# Design review: a minibinder against a Legionellaceae cysteine protease

The starting design was an 88-residue minibinder that laid its fourth strand alongside a strand of its target, a cysteine protease from Legionellaceae. All structures and binding effects described here were computed, not measured.

Target sequence: MTFKKITTIALTLFVFLINSSFAEDFNIVGSIEHHLKVAPNKAATNQSNEKVIQLLQIELSNEEKERLANDAKKLLARPDSFLPSEASLFPNKVQLGMNKVPVLDQGHHGTCVTFAVTAALDALIGQGDYVSQVCHLQLGSYLEKQGYGVSGWKGSNTKQVIDQIAQYGIVNTEKQRKKGCGGINYYPSYTAIPESFIEPEQYYSLSELVFGKIASWSTIYRKVETDKLLTEVKQTLNSGDRVVFGVLLPRTDLGTVGAVGKYKTWFDYDTWVLTPEILKDVRNAKTGHVMIITGYDDNAIVFDNKGKKHTGLLTLRNSWSNFAGNYGDFYMSYDYFKLLAHDVKRISPVH

Starting design: MDIDVDVDDFDPDDFILRMSAYNDRGRLAEFTFRYDPDDGFLIVDTTFYPTRDVFRIKRLVLDRLREFLRDELGDEGDDLYDELRRLA

A model of the two together, with the target as the first chain:
């Protein structure tokens, strides 16, 4: 290999990588309360027509705000030029199930990262709701107190949650219920964050290792406006693997937390799609969320709140209980994903 | 027990870098860093074998990665290292 060739390419692409990425430079600084309206016949939980949730609180740098504004301006100028999929070599539709993992409910805590990562891992383990979220969070509270990161109760990132699981293992829900973690036997969906925690030695006595035995993770990172990120996601889903990703949610005052499309529900909006009003405000995004991609359909059609047709959707498993969206699932247009997604990770079985 | 880290393979034309960590009992982790210069993508594949030294292994692998990239690319290696370490 010639040093000049790599140096020239690396310098050029490195400048692009620095200048084009908001996903590496956005900071999760906490969580923020949001009141979610749901249809009465979809309210399968304790509360009927309104649910309090927490979204990730995001702080964007000024550079990232301007980059998002510029990218959105390009999309507004070319509304018919959403990037076509190179996935013509893939099936038009893939839909993985969650392998008996039920729709989970993070309640009114900022725990979406913990819930998405643990549910994606559970889908691979194949024993339903097996990985304890509350035991992970109780260890997280101890680790935060020791200066090793955030607990995950009020926001986190997927790398930190995955690293904690890799280092300490998981506690299963049977042990959670029978033994508890720091005196907590059930996830406190609608009550205060526990003041207690579990220390590593006690956690190890309950835990089991899953990474290196059952699962591994890959990070897929985009730096430029291309179809490559979506192609990697489609390839991952075609391999039978699920994706955990973070996304900015501009205009949470619109539809269902910025989801303004209706695809498979009669009462609420269940689909994030790009509209001109969302595009004009992306630089002001202050919130995000982490979910699981379980499928896609190139031919899915959704209409937004202005009656405009959008085609091509990802299927998302959320953690807002089964009364939100389409019985707990949501959808996202390819152009929304390409503009606003970050922190994309693949979970795979170890062989 | 000492943990050793090797650069197992480097393909400069496709920019694929493979690293491993191991001790006297066997392999502990494998890392593959893939960089697609045409599309501006970074992919980091990580496999841990059963271990309770995950944080130590990651630190040692990243230290070796920084050394390797500086040796291969000089000052530009530091910039690429900063990008890769955020994804590992």
């Amino acid at each position: 290999m010639t040093f000049k060739k790599i140096t020239t390419i690396a310098l050029t692409l490195f400048v692009f990588l620095i200048n084009s990425s908001f996903a590496e430079d956005f900071n999760i600084v906490g969580s923020i309360e949001h009141h979610l309206k749901v249809a009465p016949n979809k309210a399968a939980t304790n509360q009927s027509n309104e649910k309090v949730i927490q979204l990730l609180q995001i702080e964007l740098s000024n550079e990232e705000k301007e980059r998002l504004a510029n990218d959105a301006k390009k999309l507004l100028a070319r509304p018919d030029s959403f990037l076509p999929s190179e996935a013509s070599l893939f099936p038009n539709k893939v839909q993985l199930g969650m392998n008996k993992v039920p729709v989970l409910d993070q309640g009114h805590h900022g725990t979406c990262v913990t819930f998405a990562v643990t549910a994606a891992l559970d889908a691979l383990i194949g024993q339903g709701d097996y990985v304890s979220q509350v035991c992970h969070l109780q260890l997280g509270s101890y680790l935060e107190k020791q200066g090793y990161g955030v607990s995950g109760w009020k926001g986190s990132n997927t790398k930190q949650v995955i690293d904690q699981i890799a280092q300490y293992g998981i506690v299963n829900t049977e042990k959670q219920r029978k033994k508890g973690c720091g005196g907590i036997n059930y996830y406190p969906s609608y009550t205060a964050i526990p003041e207690s925690f579990i220390e590593p030695e006690q956690y190890y006595s309950l835990s089991e290792l899953v990474f290196g035995k059952i699962a591994s993770w890959s990070t897929i990172y985009r730096k430029v406006e291309t179809d490559k990120l979506l192609t990697e996601v489609k390839q991952t889903l075609n391999s039978g693997d699920r994706v955990v990703f973070g996304v900015l949610l501009p205009r949470t005052d619109l539809g269902t937390v910025g989801a303004v499309g209706k695809y498979k529900t009669w009462f609420d909006y269940d689909t994030w799609v790009l509209t001109p009003e969302i595009l004009k405000d992306v630089r002001n995004a202050k919130t995000g969320h982490v979910m699981i991609i379980t499928g896609y359909d190139d031919n899915a059609i959704v209409f937004d709140n202005k009656g405009k047709k959008h085609t091509g959707l990802l299927t998302l498993r959320n953690s807002w209980s089964n009364f939100a969206g389409n019985y707990g699932d949501f959808y996202m247009s390819y152009d929304y994903f390409k503009l606003l997604a970050h922190d994309v990770k693949r979970i795979s079985p170890v062989h | 027990m000492d943990i050793d880290v090797d650069v197992d393979d480097f393909d400069p034309d496709d920019f694929i870098l493979r690293m491993s960590a191991y001790n006297d009992r066997g392999r502990l982790a494998e890392f593959t860093f893939r960089y697609d210069p045409d599309d501006g993508f970074l992919i980091v594949d990580t496999t841990f074998y059963p271990t309770r030294d995950v944080f130590r292994i990651k630190r040692l692998v990243l230290d070796r990665l920084r050394e390797f990239l500086r040796d291969e690319l000089g000052d530009e290696g530091d910039d690429l290292y900063d990008e890769l370490r955020r994804l590992a």

Binder residues Leu42, Val44 and Thr46 made backbone hydrogen bonds with target Tyr221, Thr219 and Trp217, respectively. Beside them, binder Phe41 nestled between that target strand and the helix carrying Leu229. The binder's first helix met the target around Gln167, while its second reached target Tyr221 and Lys223.

## 1. Phe55→Leu and Glu83→Asn

With Phe55→Leu in the first helix and Glu83→Asn in the second, the candidate was predicted to bind much more weakly than the start. Phe55 had rested against target Asp163, Gln167 and Tyr168, and Glu83 had formed a salt bridge with target Lys223. No reliable binding arrangement emerged, and the loss could not be assigned to either replacement.

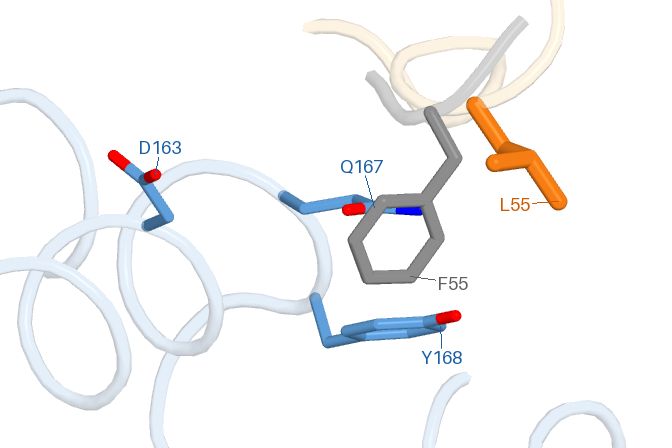
Phe55→Leu near target Asp163, Gln167 and Tyr168, with the old side chain gray, the new one orange and target residues blue. Here and below, any dashes link polar atoms that lie close in one sampled model; some don't hold up in repeat predictions, and the text doesn't count them.

## 2. Leu42→Tyr

Leu42→Tyr, in the fourth strand, greatly weakened predicted binding relative to the start. Leucine had lain against target Tyr221 just where the backbones paired. The variant could not be placed with confidence, but a bulky ring may have crowded that pairing.

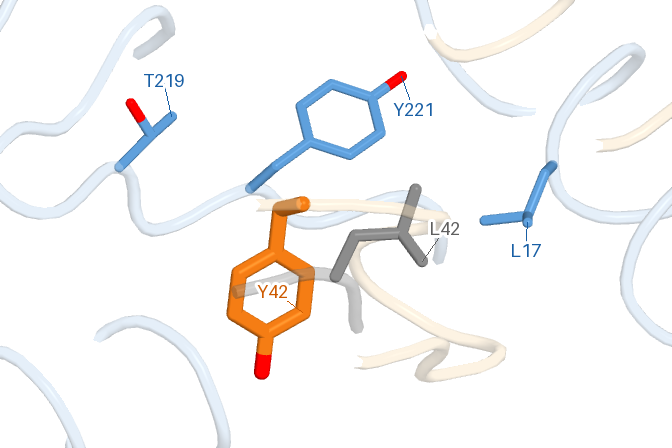
Leu42→Tyr overlaid on the earlier pose, with target Leu17, Thr219 and Tyr221.

## 3. Tyr49→Asp

The loop replacement Tyr49→Asp gave a candidate predicted to bind more weakly than the start. Tyrosine had only grazed target Gly212, and the variant's position was uncertain, so the contacts did not explain the decline.

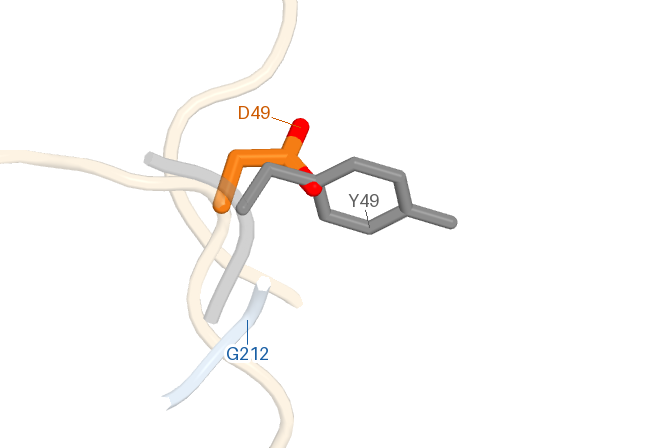
Tyr49→Asp beside target Gly212.

## 4. Pro12→Tyr and Leu42→Trp

Combining Pro12→Tyr with Leu42→Trp left modelled binding far weaker than at the start. Pro12, in a loop, had touched target Ile6, and Leu42 had met target Tyr221. No dependable complex resulted. Tryptophan fitted the idea of crowding at position 42, although the loop change could also have contributed.

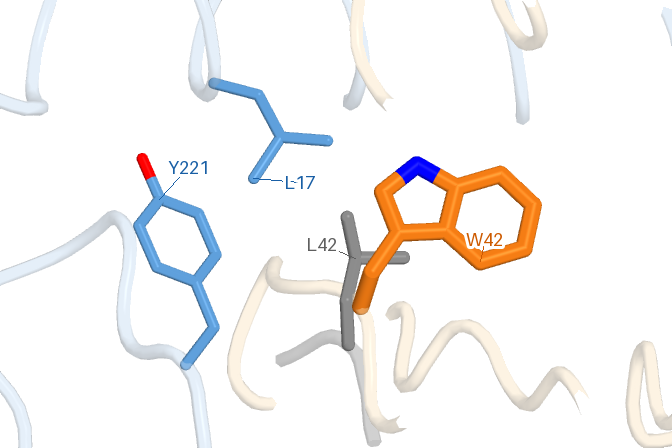
Leu42→Trp overlaid on the earlier pose, with target Leu17 and Tyr221.

## 5. Arg86→His

After Arg86→His in the second helix, the binder was predicted to bind about as tightly as before. It shifted, exchanging a salt bridge to target Glu24 for histidine contact with target Phe22. Either the bridge mattered little or the new contact compensated. The start remained the best design so far.

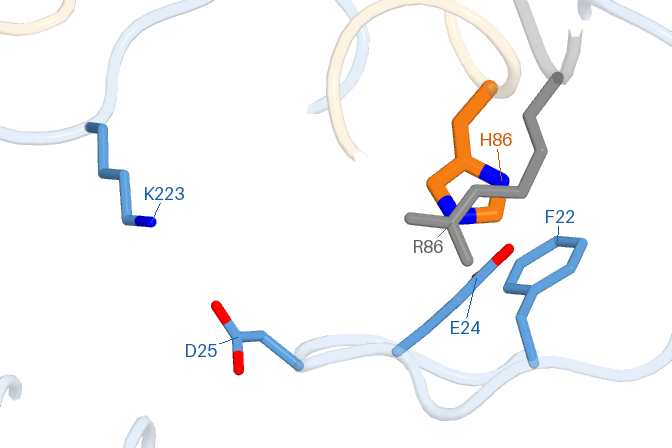
Arg86→His among target Phe22, Glu24, Asp25 and Lys223.

## 6. Arg52→Glu

Arg52→Glu, in the loop before the first helix, weakened predicted binding compared with the start. Arginine had leaned on target Tyr204 while its backbone hydrogen-bonded to target Gln167. The variant had no well-defined placement; a negative charge may have been unwelcome here.

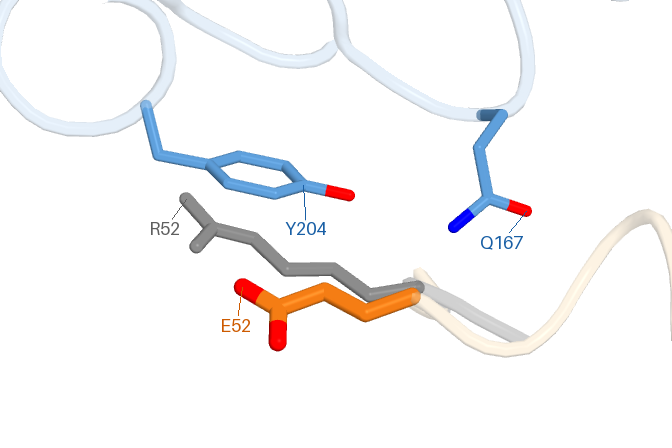
Arg52→Glu overlaid on the earlier pose, with target Gln167 and Tyr204.

## 7. Leu42→Ala

The Leu42→Ala candidate was predicted to bind much more tightly than the start. Alanine kept the backbone hydrogen bond with target Tyr221 without leucine's packing. The binder moved, and its Pro50 lost contact with target Gly212. A small side chain plausibly let the strands settle together more comfortably, which would also explain the trouble with aromatic rings here. This became the best design so far.

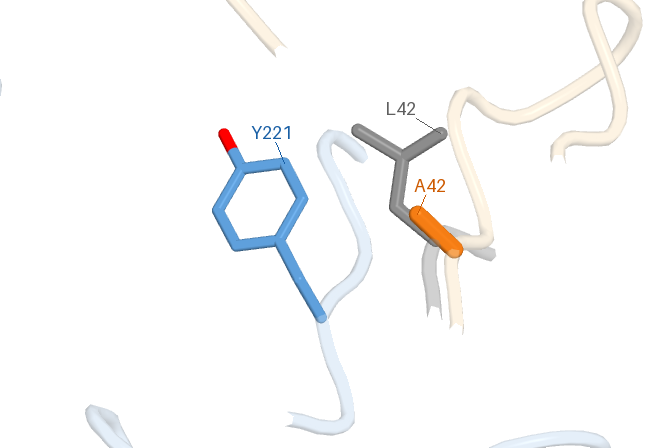
Leu42→Ala beside target Tyr221, with the old binder overlaid on the new pose.

## 8. Phe48→Leu and Leu87→Phe

Adding Phe48→Leu and Leu87→Phe to the Ala42 design sharply weakened predicted binding. Phe48, in the fourth strand, had touched target Phe211 and shared a backbone hydrogen bond with Gly212. Leu87, in the second helix, had covered target Thr219 and Tyr221. Both sites stayed hydrophobic, suggesting that shape mattered, but the new complex was uncertain and neither replacement was tested alone.

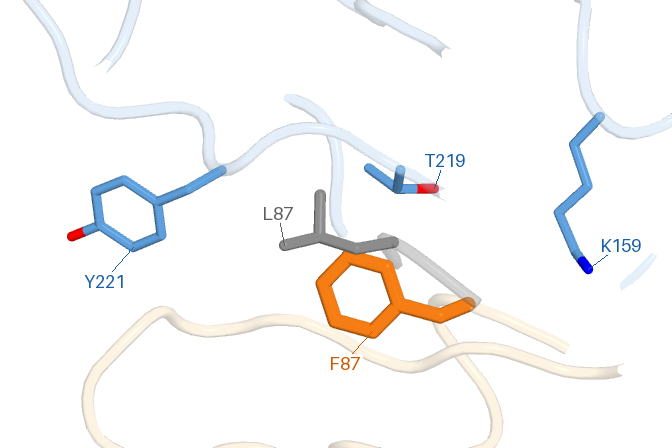
Leu87→Phe near target Lys159, Thr219 and Tyr221.

## 9. Ala42→Ile

With Ala42→Ile, the binder was expected to bind far more weakly than the best design so far. Alanine had paired with the backbone of target Tyr221, whereas isoleucine yielded no trustworthy placement. Isoleucine generally suits strands, so its bulk was the likelier problem, consistent with leucine, tyrosine and tryptophan.

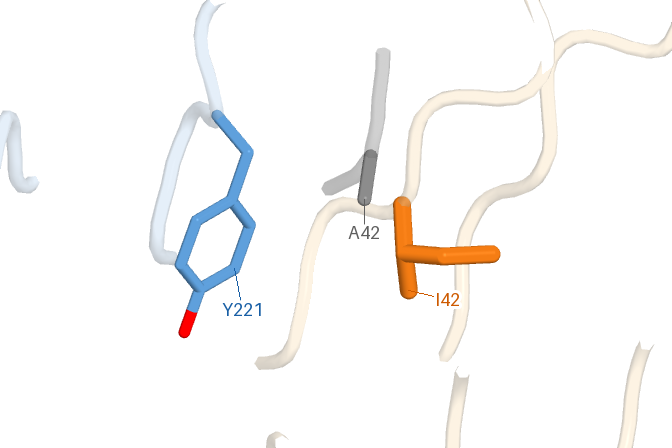
Ala42→Ile beside target Tyr221.

## 10. Arg52→Gly and Phe55→Asp

Together, Arg52→Gly and Phe55→Asp made computed binding much weaker than for the Ala42 design. There, Arg52 had touched target Tyr204, and Phe55 had contacted target Thr12, Val15, Phe16, Asp163 and Gln167. The candidate found no convincing fit. A more flexible loop, a charge replacing the ring, or both could have been responsible.

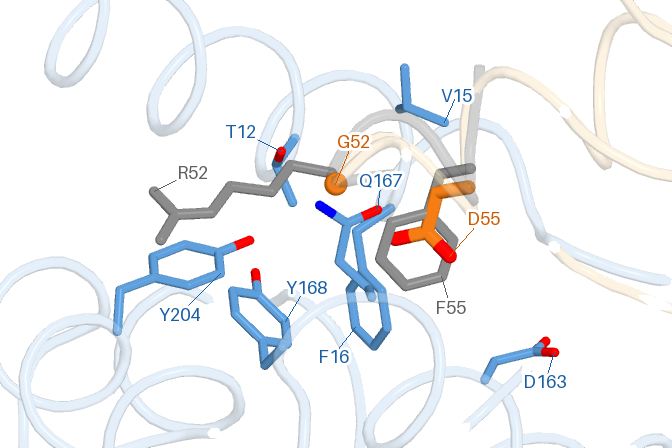
Arg52→Gly and Phe55→Asp overlaid on the earlier pose, with target residues including Phe16, Asp163, Gln167 and Tyr204.

## 11. Phe55→Asp

Carrying Phe55→Asp alone, the Ala42 design was predicted to bind much more weakly. Aspartate kept no consistent contact with the target, the binder shifted, and its Lys58 stopped packing against target Asp163. The replacement probably both removed useful nonpolar surface and brought a like charge near Asp163. It was enough to cause a large loss without Gly52.

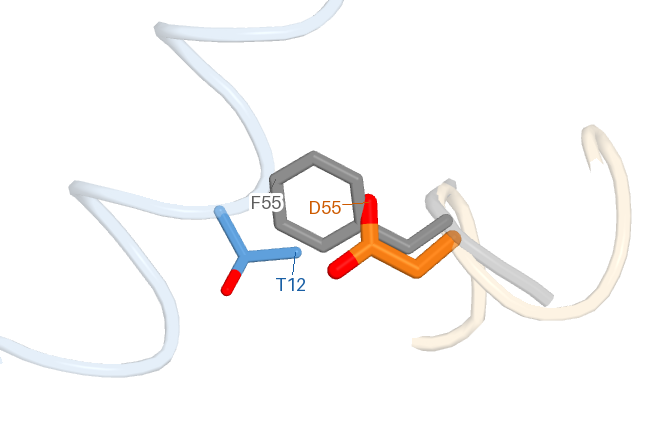
Phe55→Asp near target Thr12, with the old binder overlaid on the new pose.

## 12. Glu83→Leu

Glu83→Leu tightened predicted binding relative to the Ala42 design. The salt bridge with target Lys223 gave way to leucine contact with target Tyr221. As the binder repositioned, Phe41 gained contact with target Arg222 and Pro50 with target Gly212, while Lys58 lost its packing against target Asp163. Covering the tyrosine ring apparently outweighed the ion pair. Leu83 joined Ala42 in the best design so far.

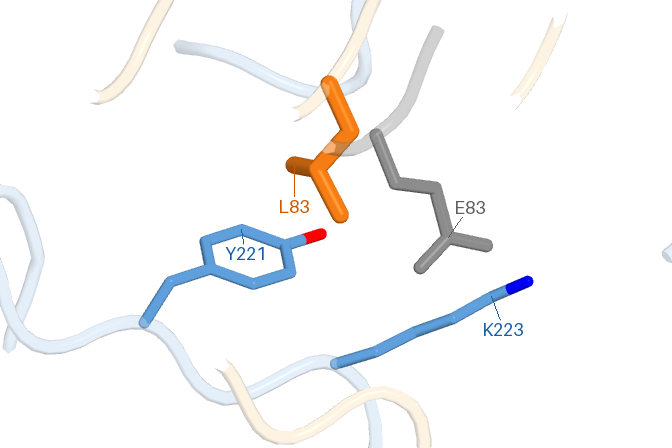
Glu83→Leu beside target Tyr221 and Lys223.

## 13. Leu87→Asp

Against that design, the Leu87→Asp candidate was predicted to bind far more weakly. Aspartate still touched target Thr219, but lost the backbone hydrogen bond to it and the contact with Tyr221. In the shifted complex, binder Phe41 parted from target Ile220 and Arg222, and binder Ala42 no longer hydrogen-bonded to Tyr221. Leucine's nonpolar cover therefore seemed to support the neighboring strand pairing.

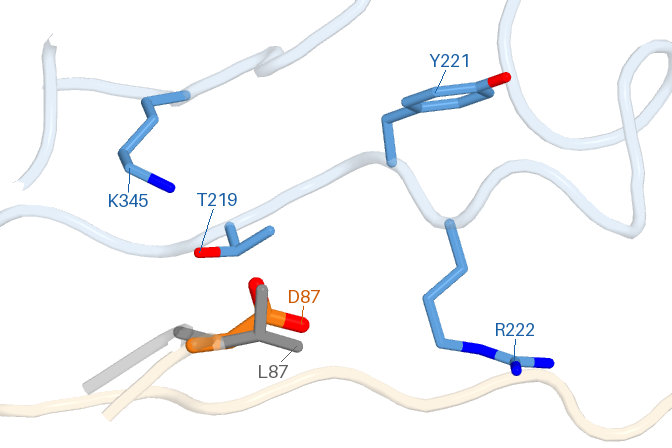
Leu87→Asp with target Thr219, Tyr221, Arg222 and Lys345.

## 14. Arg52→Val

Arg52→Val left predicted binding essentially level with the best design so far and was not carried forward. Valine retained the backbone hydrogen bond to target Gln167 but not the contact with Tyr204. Arginine's side chain thus appeared dispensable, suggesting that glutamate had suffered from its own chemistry rather than from the missing positive charge.

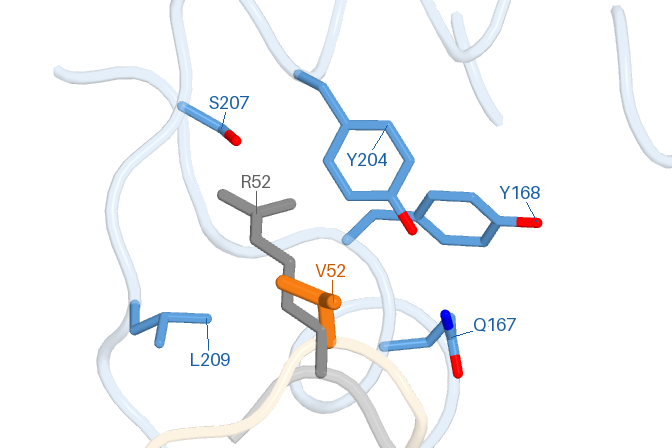
Arg52→Val among target Gln167, Tyr168, Tyr204, Ser207 and Leu209.

## 15. Thr47→Gln and Ala88→Val

With Thr47→Gln in the fourth strand and Ala88→Val at the C-terminus, the candidate was predicted to bind more tightly than the best design so far. Threonine had only brushed target Ser216; the longer glutamine lay against Ser216, Val350 and His351 and hydrogen-bonded to His351, including its backbone. Ala88 had scarcely reached target Lys159 and Trp217, whereas Val88 hydrogen-bonded to Lys159 through its own backbone.

Elsewhere, binder Ile43 and Lys58 gained contacts with target Ile220 and Trp217, respectively, while Ala42 lost packing against target Tyr221. Both replacements were kept, though their separate contributions remained unknown.

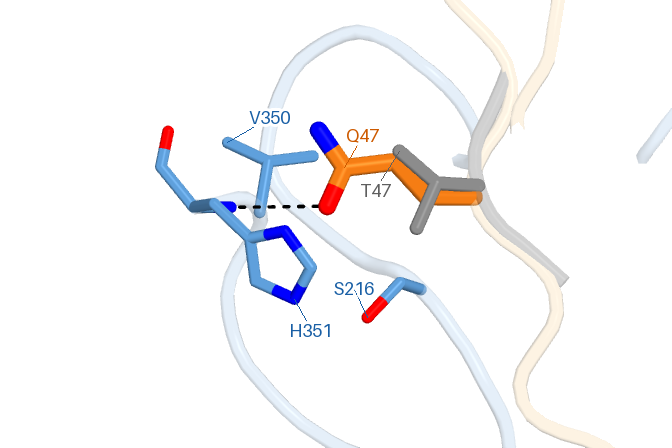
Thr47→Gln with target Ser216, Val350 and His351.

## What this target wants from a binder

The best design overall carried Leu42→Ala, Thr47→Gln, Glu83→Leu and Ala88→Val, and was predicted to bind much more tightly than the start, with a confidently modelled interface.

Final design: MDIDVDVDDFDPDDFILRMSAYNDRGRLAEFTFRYDPDDGFAIVDTQFYPTRDVFRIKRLVLDRLREFLRDELGDEGDDLYDLLRRLV

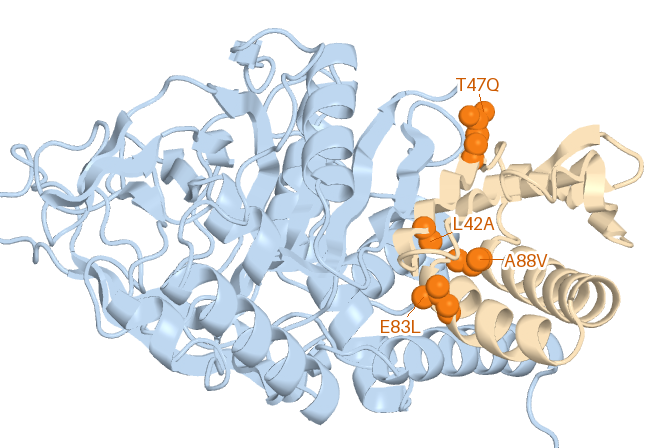
The final complex, with the target pale blue, the binder pale orange and side chains that differ from the start as orange spheres.

The predictions favored a binder strand paired with target Trp217, Thr219 and Tyr221, with a small alanine at binder position 42. Around it, they favored nonpolar binder side chains: Leu83 and Leu87 over target Tyr221, and Phe55 beside target Gln167 and Tyr168. Polar Gln47, reaching the target's C-terminus, was favored in combination with Val88. Binder Phe41 and the salt bridges from Asp36 and Asp39 to target Lys228 were present in both the starting and final designs, but were never varied.

Valine at binder position 52 and histidine at 86 were tolerated. The predictions argued against bulk at 42 and against acidic side chains at 49 and 52, and more strongly at 55 and 87.